# A nanobody interface with the Cascade subunit CasB

## The starting design

The target was CasB, a subunit of the CRISPR Cascade complex, from Nocardiopsaceae. All structures and binding outcomes described here were computed, and none was measured. Residues are numbered sequentially along each chain, not by an antibody scheme.

Target sequence: MTQPPTNESRTDLETAVGAAVDRRVGSLQGGYIADTSSAVSALAQLRGGAGKLPHDTPELWGLTCDIADYTRPGWSEEDEKQADTAVHIALTLYALHQQSHREHRMHQRPSRNNGRPRNHDVGRAVRALMSGPEIDEPLRQRLVQAGKATSVATLAFRLRGIVQLLRRDAIPLDYGLLADHLFMWQRPGGRGRVRAAWGRGFTAHRPAPSGDPADTDSDAETEADSESAHPTK

Starting nanobody: EVKLVESGGGLVQPGGSLRLSCAASGSISFFLRVGWYRQTPGKQRDLVADIEFFDSIKYGDSVKGRFTISRDNTKNTVYLQMNSLKPEDTAVYYCYGLKDEDTKYWGQGTQVTVSS

Backbone model:
Amino acid sequence: MTQPPTNESRTDLETAVGAAVDRRVGSLQGGYIADTSSAVSALAQLRGGAGKLPHDTPELWGLTCDIADYTRPGWSEEDEKQADTAVHIALTLYALHQQSHREHRMHQRPSRNNGRPRNHDVGRAVRALMSGPEIDEPLRQRLVQAGKATSVATLAFRLRGIVQLLRRDAIPLDYGLLADHLFMWQRPGGRGRVRAAWGRGFTAHRPAPSGDPADTDSDAETEADSESAHPTK
Amino acid sequence: EVKLVESGGGLVQPGGSLRLSCAASGSISFFLRVGWYRQTPGKQRDLVADIEFFDSIKYGDSVKGRFTISRDNTKNTVYLQMNSLKPEDTAVYYCYGLKDEDTKYWGQGTQVTVSS
């Protein structure tokens, strides 16, 4: 059901992209961990596009998602271009992130814990790079600079730098959510909403209560959930 | 568990300047927002200025162009430079911090009086 621009219509636009990316990444991830030649080859090619826009890497257009998987009837050309850009950036950054991780899933959907979703968003992932309670100001600045980007090209480039650090430390990210955030970023009012989400993710760390066993929430932020090499947390 | 302590308030003539400081006992780098509110007798606290996590700044309409907020995360300090002060700027100025959506900190306040 297609509607005029309303909150429902904007929500539909804002989630279709992430669903398509989640399906494509899930397939590539499963194949990569299983060492299938087609997944390994696709990810090797996609990796070269990380931090770039679709027009900079036309050789990758056949490796991303089928446009029918994330477009809706009634979308404008601008909606489709913004969605294409979000899909491309998310998939190529995922390919960079998963490189050399044959036993761990770098793409992970959030878990739900009695109505409390635990998102693997960019803000939460950057916080997970920091060991202990002390702030790592250079790392915080990477997130701040990404959030201050004034173009999607600059954002993609800055996210590539963050993803390289996530890869080094094997910290997962929800690439479906990232795609939704990249799509939202390009839309009116979207930059502020994305920054708010990343700020909330970054600040969501909770110290362990005094005298009690450590809250598994902080441990779960750095480990695979539900599906693979490490138990859900 | 962060304490916020304001300083720099006082009596100043119209047209004058003051600089307020807010020293935090812990890191403010994590906070979603830090900034200043003010309160005149019989009125609610009004936003003066704040800085959000990604360095976007908001000012209250009555202070735009005259006041400047800044912060130094290495010193855990928030500043408010107040220029071209008017009698209507007379108020208690409170430093505040929003650590996350559920956790807020307020300072004790510092009096600013603009009077001949």

The nanobody sat against two helical stretches of CasB, around residues 137–148 and 195–203. In its CDR1 loop, Ser29 lay against target Ile135 and Arg140, Phe30 against Ile135 and Phe202, and Leu32 against Gly199 and Thr203. In CDR2, Phe53 and Phe54 shared target Leu143 and Val144, with Phe53 also reaching Arg140 and Phe202, and Phe54 reaching Gly147 and Arg195. Binder Asp55 formed a salt bridge with target Lys148, and Glu101 in CDR3 formed one with Arg200. Framework Arg71 lay near the like charge of target Arg140.

Each candidate was made from, and compared with, the best design so far, called the baseline. Edits always refer to the nanobody.

## Across the three binding loops

Ser29→Thr/Phe53→Arg/Phe54→Tyr/Asp100→Glu gave a large predicted loss, and the baseline stood. The candidate could not be placed reliably, so its contacts were unknown. Arginine at 53 would bring a positive charge to a largely nonpolar patch beside target Arg140, a plausible cause, but the simultaneous edits could not be separated.

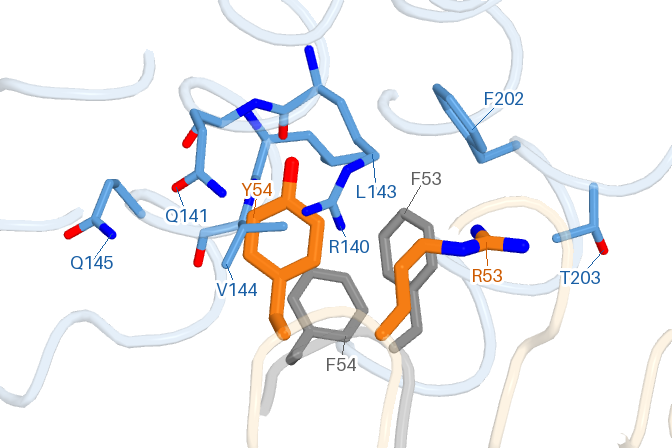
Phe54→Tyr and Phe53→Arg are overlaid on the earlier pose near target Arg140, Leu143, Val144 and Phe202, with old side chains gray, new ones orange and target residues blue. The close-ups each come from a single predicted structure, whose polar contacts are dashed; a bond that most other predictions lack is treated as absent in the text.

Ser29→Leu/Asp55→Glu/Ser56→Gly/Leu98→Arg produced a predicted gain and became the baseline. Leu29 offered more nonpolar surface to the same target residues, Ile135 and Arg140. In a shifted pose, the longer Glu55 traded the Lys148 salt bridge for one with Arg140, hydrogen-bonded to Gln141 and rested on Val144, although it approached the like charge of Glu137. Positions 56 and 98 had no consistent target contact before or after.

Elsewhere, binder Phe53 gained a backbone hydrogen bond to Arg140, Phe30 left Ile135 and Phe202, Leu32 left Thr203, and Lys99 drew near target Arg206. The Glu55 contacts may have helped, but no single edit could be credited.

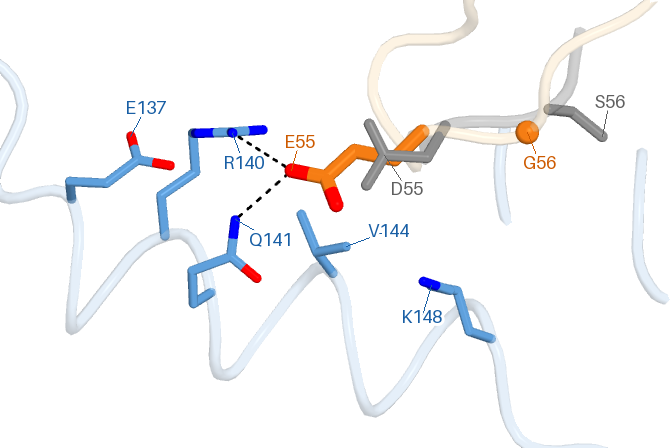
Asp55→Glu and Ser56→Gly are shown with target Glu137, Arg140, Gln141, Val144 and Lys148.

## CDR1 and CDR2 against the helices

With Phe53→Ile, the predicted loss was large, and the edit was dropped. The phenyl ring had lain against target Arg140, Leu143 and Phe202, whereas the isoleucine candidate had no dependable pose. Hydrophobicity alone was apparently insufficient, as a shorter, branched side chain may not span these residues the way a flat ring does.

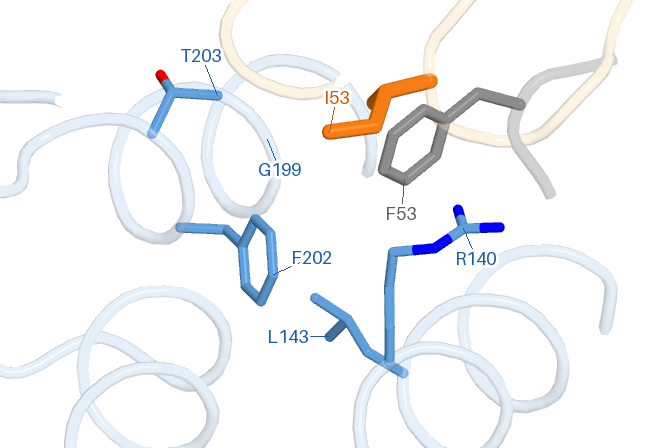
Phe53→Ile is shown with target Arg140, Leu143, Phe202 and Thr203.

Leu32→Met left predicted binding essentially unchanged, so leucine stayed. Leucine had touched target Gly199 and Arg200, and methionine kept only Gly199. Binder Phe30 regained Ile135, while Phe53 reached Thr203 but lost its backbone hydrogen bond. Either nonpolar side chain seemed able to cover the helix surface that a glycine leaves exposed.

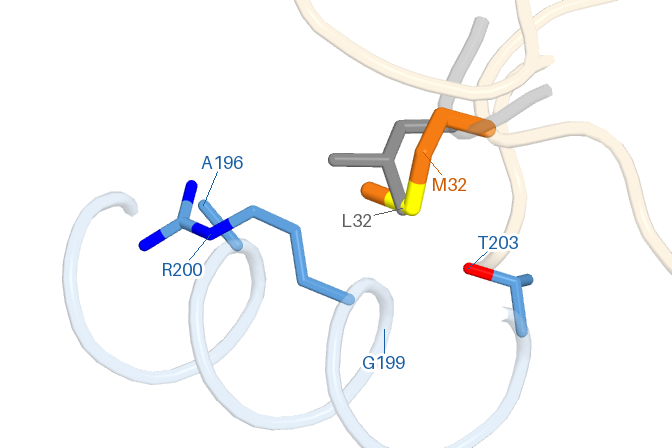
Leu32→Met is shown with target Ala196, Gly199, Arg200 and Thr203.

A predicted loss followed Leu32→Gly, which was set aside. Without a side chain, position 32 no longer held contact with target Gly199 or Arg200. Binder Lys99 also moved away from the like charge of Arg206, but this did not compensate. Together with the methionine result, this suggested a need for some nonpolar bulk over Gly199.

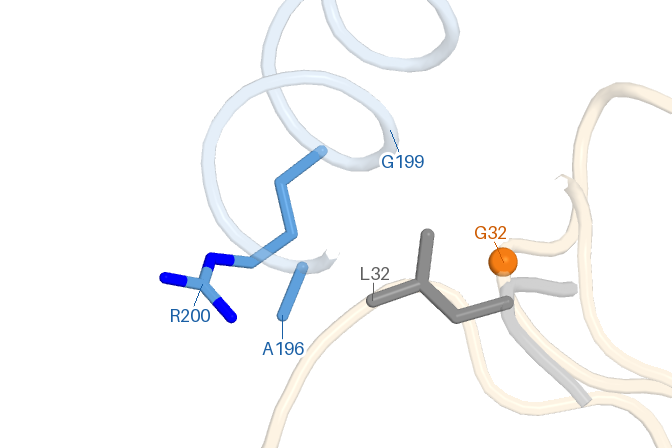
Leu32→Gly is shown with target Ala196, Gly199 and Arg200.

Leu29→Ala made no appreciable difference to the prediction and was not adopted. Alanine still touched target Ile135 but not Arg140. The pose moved, returning binder Phe30 to Ile135 and Phe202 and Leu32 to Thr203, while the Phe53 backbone hydrogen bond and the Lys99–Arg206 approach disappeared. A large side chain at 29 thus seemed dispensable, perhaps because neighboring residues made up the packing.

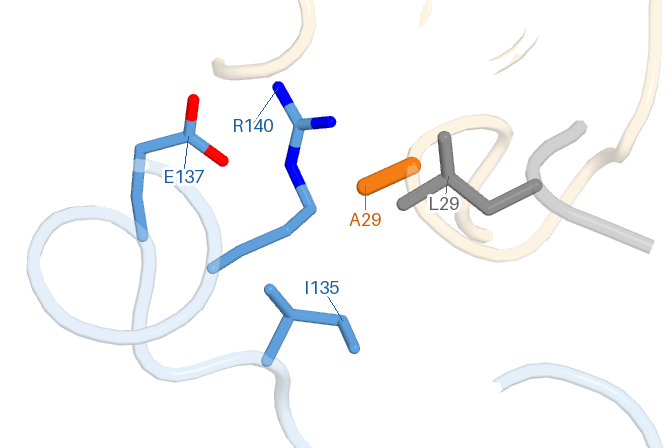
Leu29→Ala is shown with target Ile135, Glu137 and Arg140.

Phe53→Pro was discarded after a large predicted loss. No credible arrangement of the complex emerged. Proline would remove the ring that lay against target Arg140, Leu143 and Phe202, and would also constrain a backbone that had hydrogen-bonded to Arg140. Since isoleucine fared similarly, the missing ring was the simpler explanation.

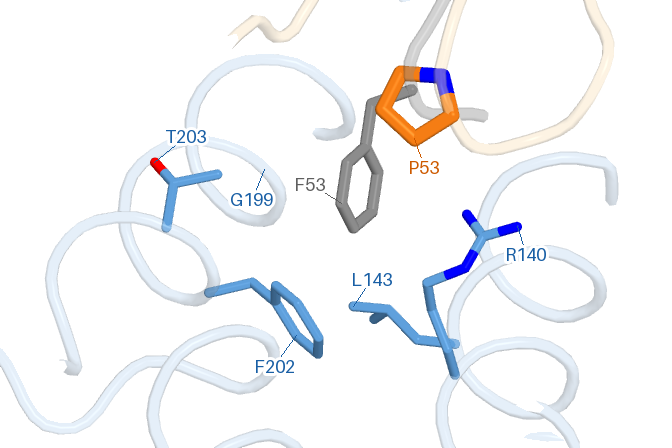
Phe53→Pro is overlaid on the earlier pose with target Arg140, Leu143, Phe202 and Thr203.

For Leu29→Lys, the result was a predicted loss, and the baseline was kept. Lysine retained target Ile135 and formed a salt bridge with Glu137, but gave up Arg140. As the pose shifted, Arg140 also lost its salt bridge to binder Glu55 and its hydrogen bond to Phe53. Added packing by binder Phe30, Leu32 and Glu101 did not make up the difference. Because uncharged alanine was tolerated, a positive charge so near Arg140 was the likely drawback.

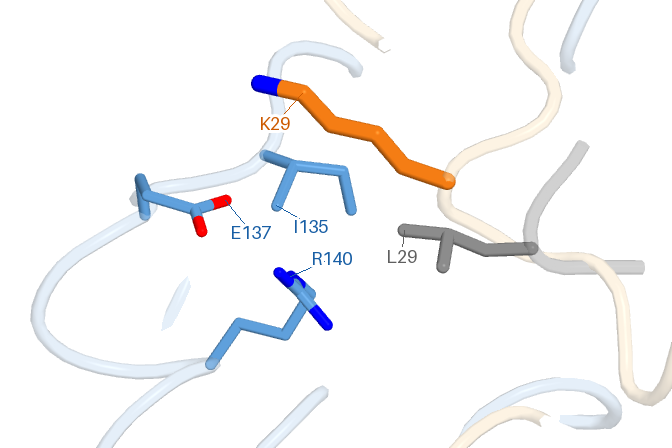
Leu29→Lys is shown with target Ile135, Glu137 and Arg140.

Glu55→Thr brought a large predicted loss and was not carried forward. Glutamate had engaged target Arg140, Gln141 and Val144, whereas the threonine candidate's position on the target was uncertain. Short and neutral, threonine could form no salt bridge. Both aspartate and glutamate had found a basic partner here, which suggested that the negative charge mattered.

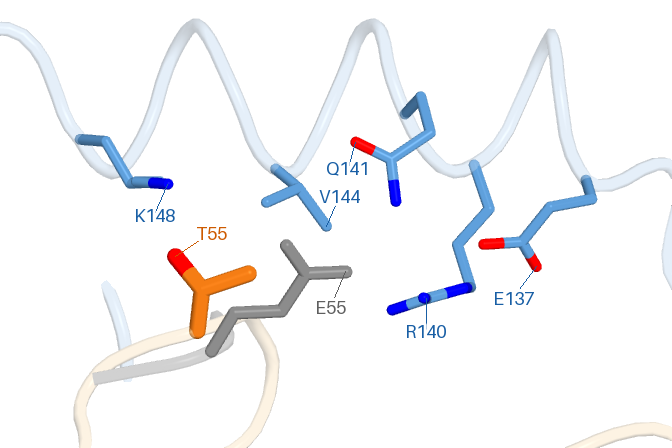
Glu55→Thr is overlaid on the earlier pose with target Glu137, Arg140, Gln141, Val144 and Lys148.

## Around target Phe202 and Thr203

Lys99→Arg, in CDR3, yielded a predicted gain and became the baseline. Lysine had sat near the like charge of target Arg206. After a shift in pose, arginine instead lay against Thr203 and hydrogen-bonded to it. The charge was unchanged, so the benefit probably came from the reach and hydrogen-bonding capacity of the guanidinium group, or from the repositioning it allowed.

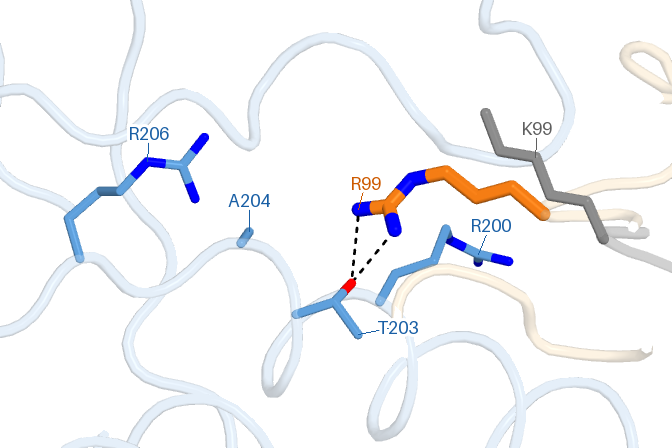
Lys99→Arg is shown with target Arg200, Thr203, Ala204 and Arg206.

Phe30→Gly was carried forward as the new baseline with a predicted gain. The ring had by then only grazed target Thr203, and glycine made only glancing contact with Ile135, Arg140, Phe202 and Thr203. The clearer changes lay elsewhere. The nanobody resettled, bringing Leu32 onto Thr203 and Phe53 onto Val144, at the cost of the Phe53 backbone hydrogen bond. Binder Glu55 switched its salt bridge from Arg140 to Lys148 and escaped the like charge of Glu137. Removing an underused ring, or loosening the loop, may have let the other residues seat better.

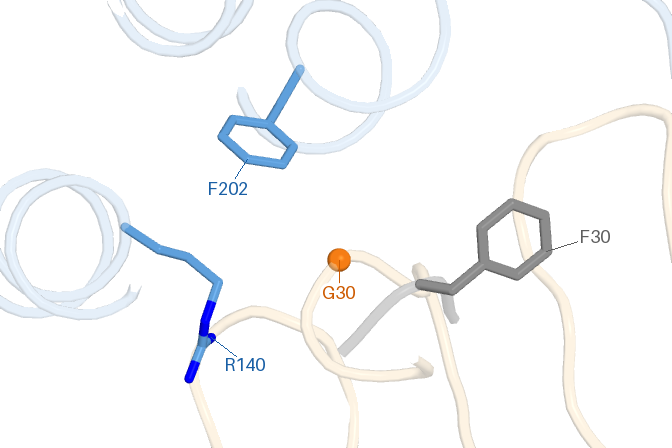
Phe30→Gly is shown near target Arg140 and Phe202, with the old binder overlaid on the new pose.

Phe53→Val/Asp100→Gln/Asp102→Tyr/Tyr105→Leu led to a large predicted loss, leaving the baseline in place. The complex could not be modelled with confidence. Binder Asp100 had rested on target Thr203, Asp102 had formed a salt bridge with Arg116 while lying near the like charge of Asp217, and Tyr105 had made no lasting contact. Losing the Phe53 ring could have sufficed, judging by the single substitutions there, so the candidate said little about the CDR3 edits.

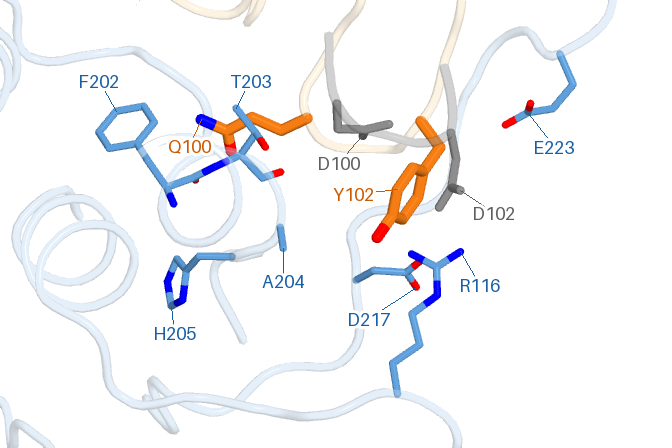
Asp102→Tyr and Asp100→Gln are overlaid on the earlier pose with target Arg116, Thr203, His205 and Asp217.

The prediction for Arg99→Asn was a loss, and arginine was retained. In this baseline arginine only brushed target Thr203, and the shorter asparagine had no stable contact, so direct interactions explained little. The pose also shifted. Binder Leu32 moved from Thr203 to Arg200, Phe53 exchanged Val144 for Thr203 and regained its backbone hydrogen bond, and Glu101 stopped packing against Arg200. Arginine may therefore have helped mainly by setting the nanobody's orientation.

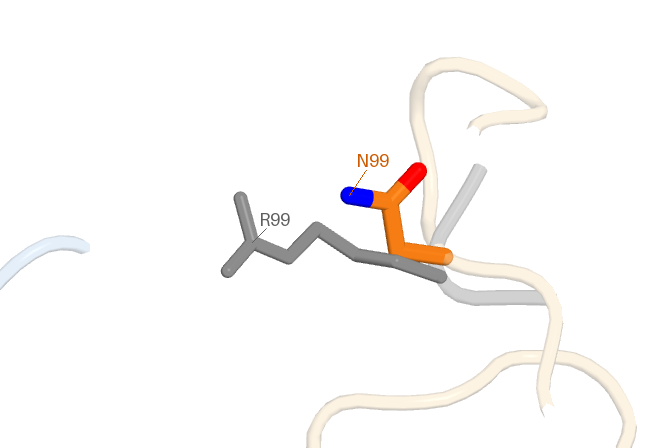
Arg99→Asn is shown with the old binder overlaid on the new pose, and no target residue is near enough to be drawn.

Glu101→Pro was neutral in the prediction and was not taken up. Glutamate had both lain against target Arg200 and formed a salt bridge with it, while proline kept only the packing. The charge pair evidently added little net benefit, possibly because water competes well for such groups.

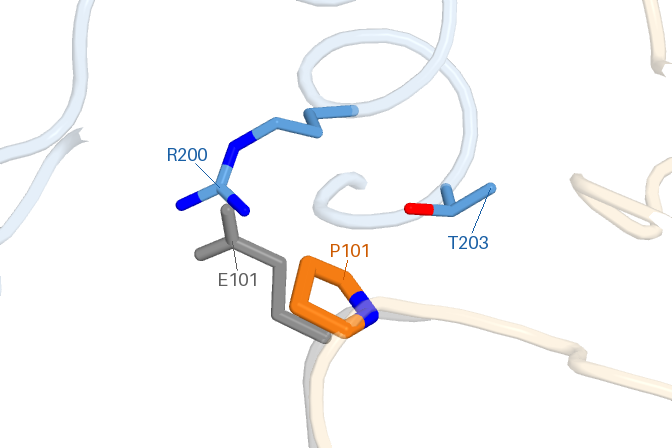
Glu101→Pro is shown with target Arg200 and Thr203.

## The resulting interface

The best design carried Ser29→Leu/Phe30→Gly/Asp55→Glu/Ser56→Gly/Leu98→Arg/Lys99→Arg. It showed a large predicted gain over the start, although its modelled interface was only moderately confident.

Final nanobody: EVKLVESGGGLVQPGGSLRLSCAASGSILGFLRVGWYRQTPGKQRDLVADIEFFEGIKYGDSVKGRFTISRDNTKNTVYLQMNSLKPEDTAVYYCYGRRDEDTKYWGQGTQVTVSS

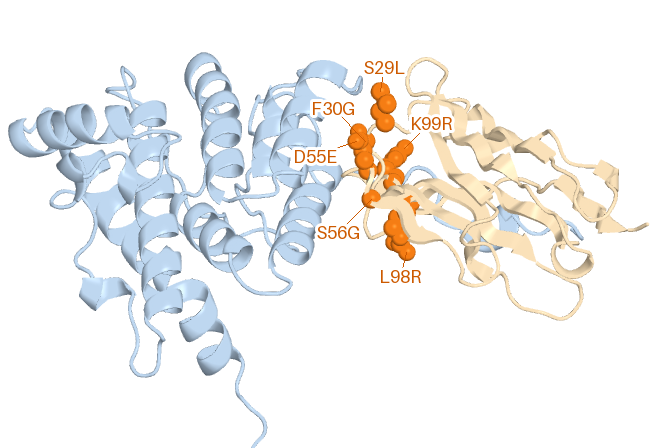
The final complex is shown with the target pale blue, the binder pale orange and the side chains that differ from the start as orange spheres.

The predictions favored an aromatic center with an acidic neighbor. Binder Phe53 covered target Arg140, Leu143, Val144 and Phe202, and every candidate that replaced it suffered a large predicted loss. Phe54 extended the packing to Gly147, Arg195 and Trp198, but was never varied alone. Beside them, Glu55 paired with target Lys148, hydrogen-bonded to Gln141 and rested on Val144.

Around that center, the predictions favored leucine or methionine at binder position 32 over target Gly199, an uncharged residue such as leucine or alanine at 29 beside Ile135, glycine over phenylalanine at 30, and arginine at 99 near Thr203. Position 101 tolerated losing its charge while packing on Arg200 remained. They disfavored smaller aliphatic residues at 53, a short neutral residue at 55, glycine at 32, asparagine at 99, and lysine at 29, where a new salt bridge came at the expense of contacts with target Arg140.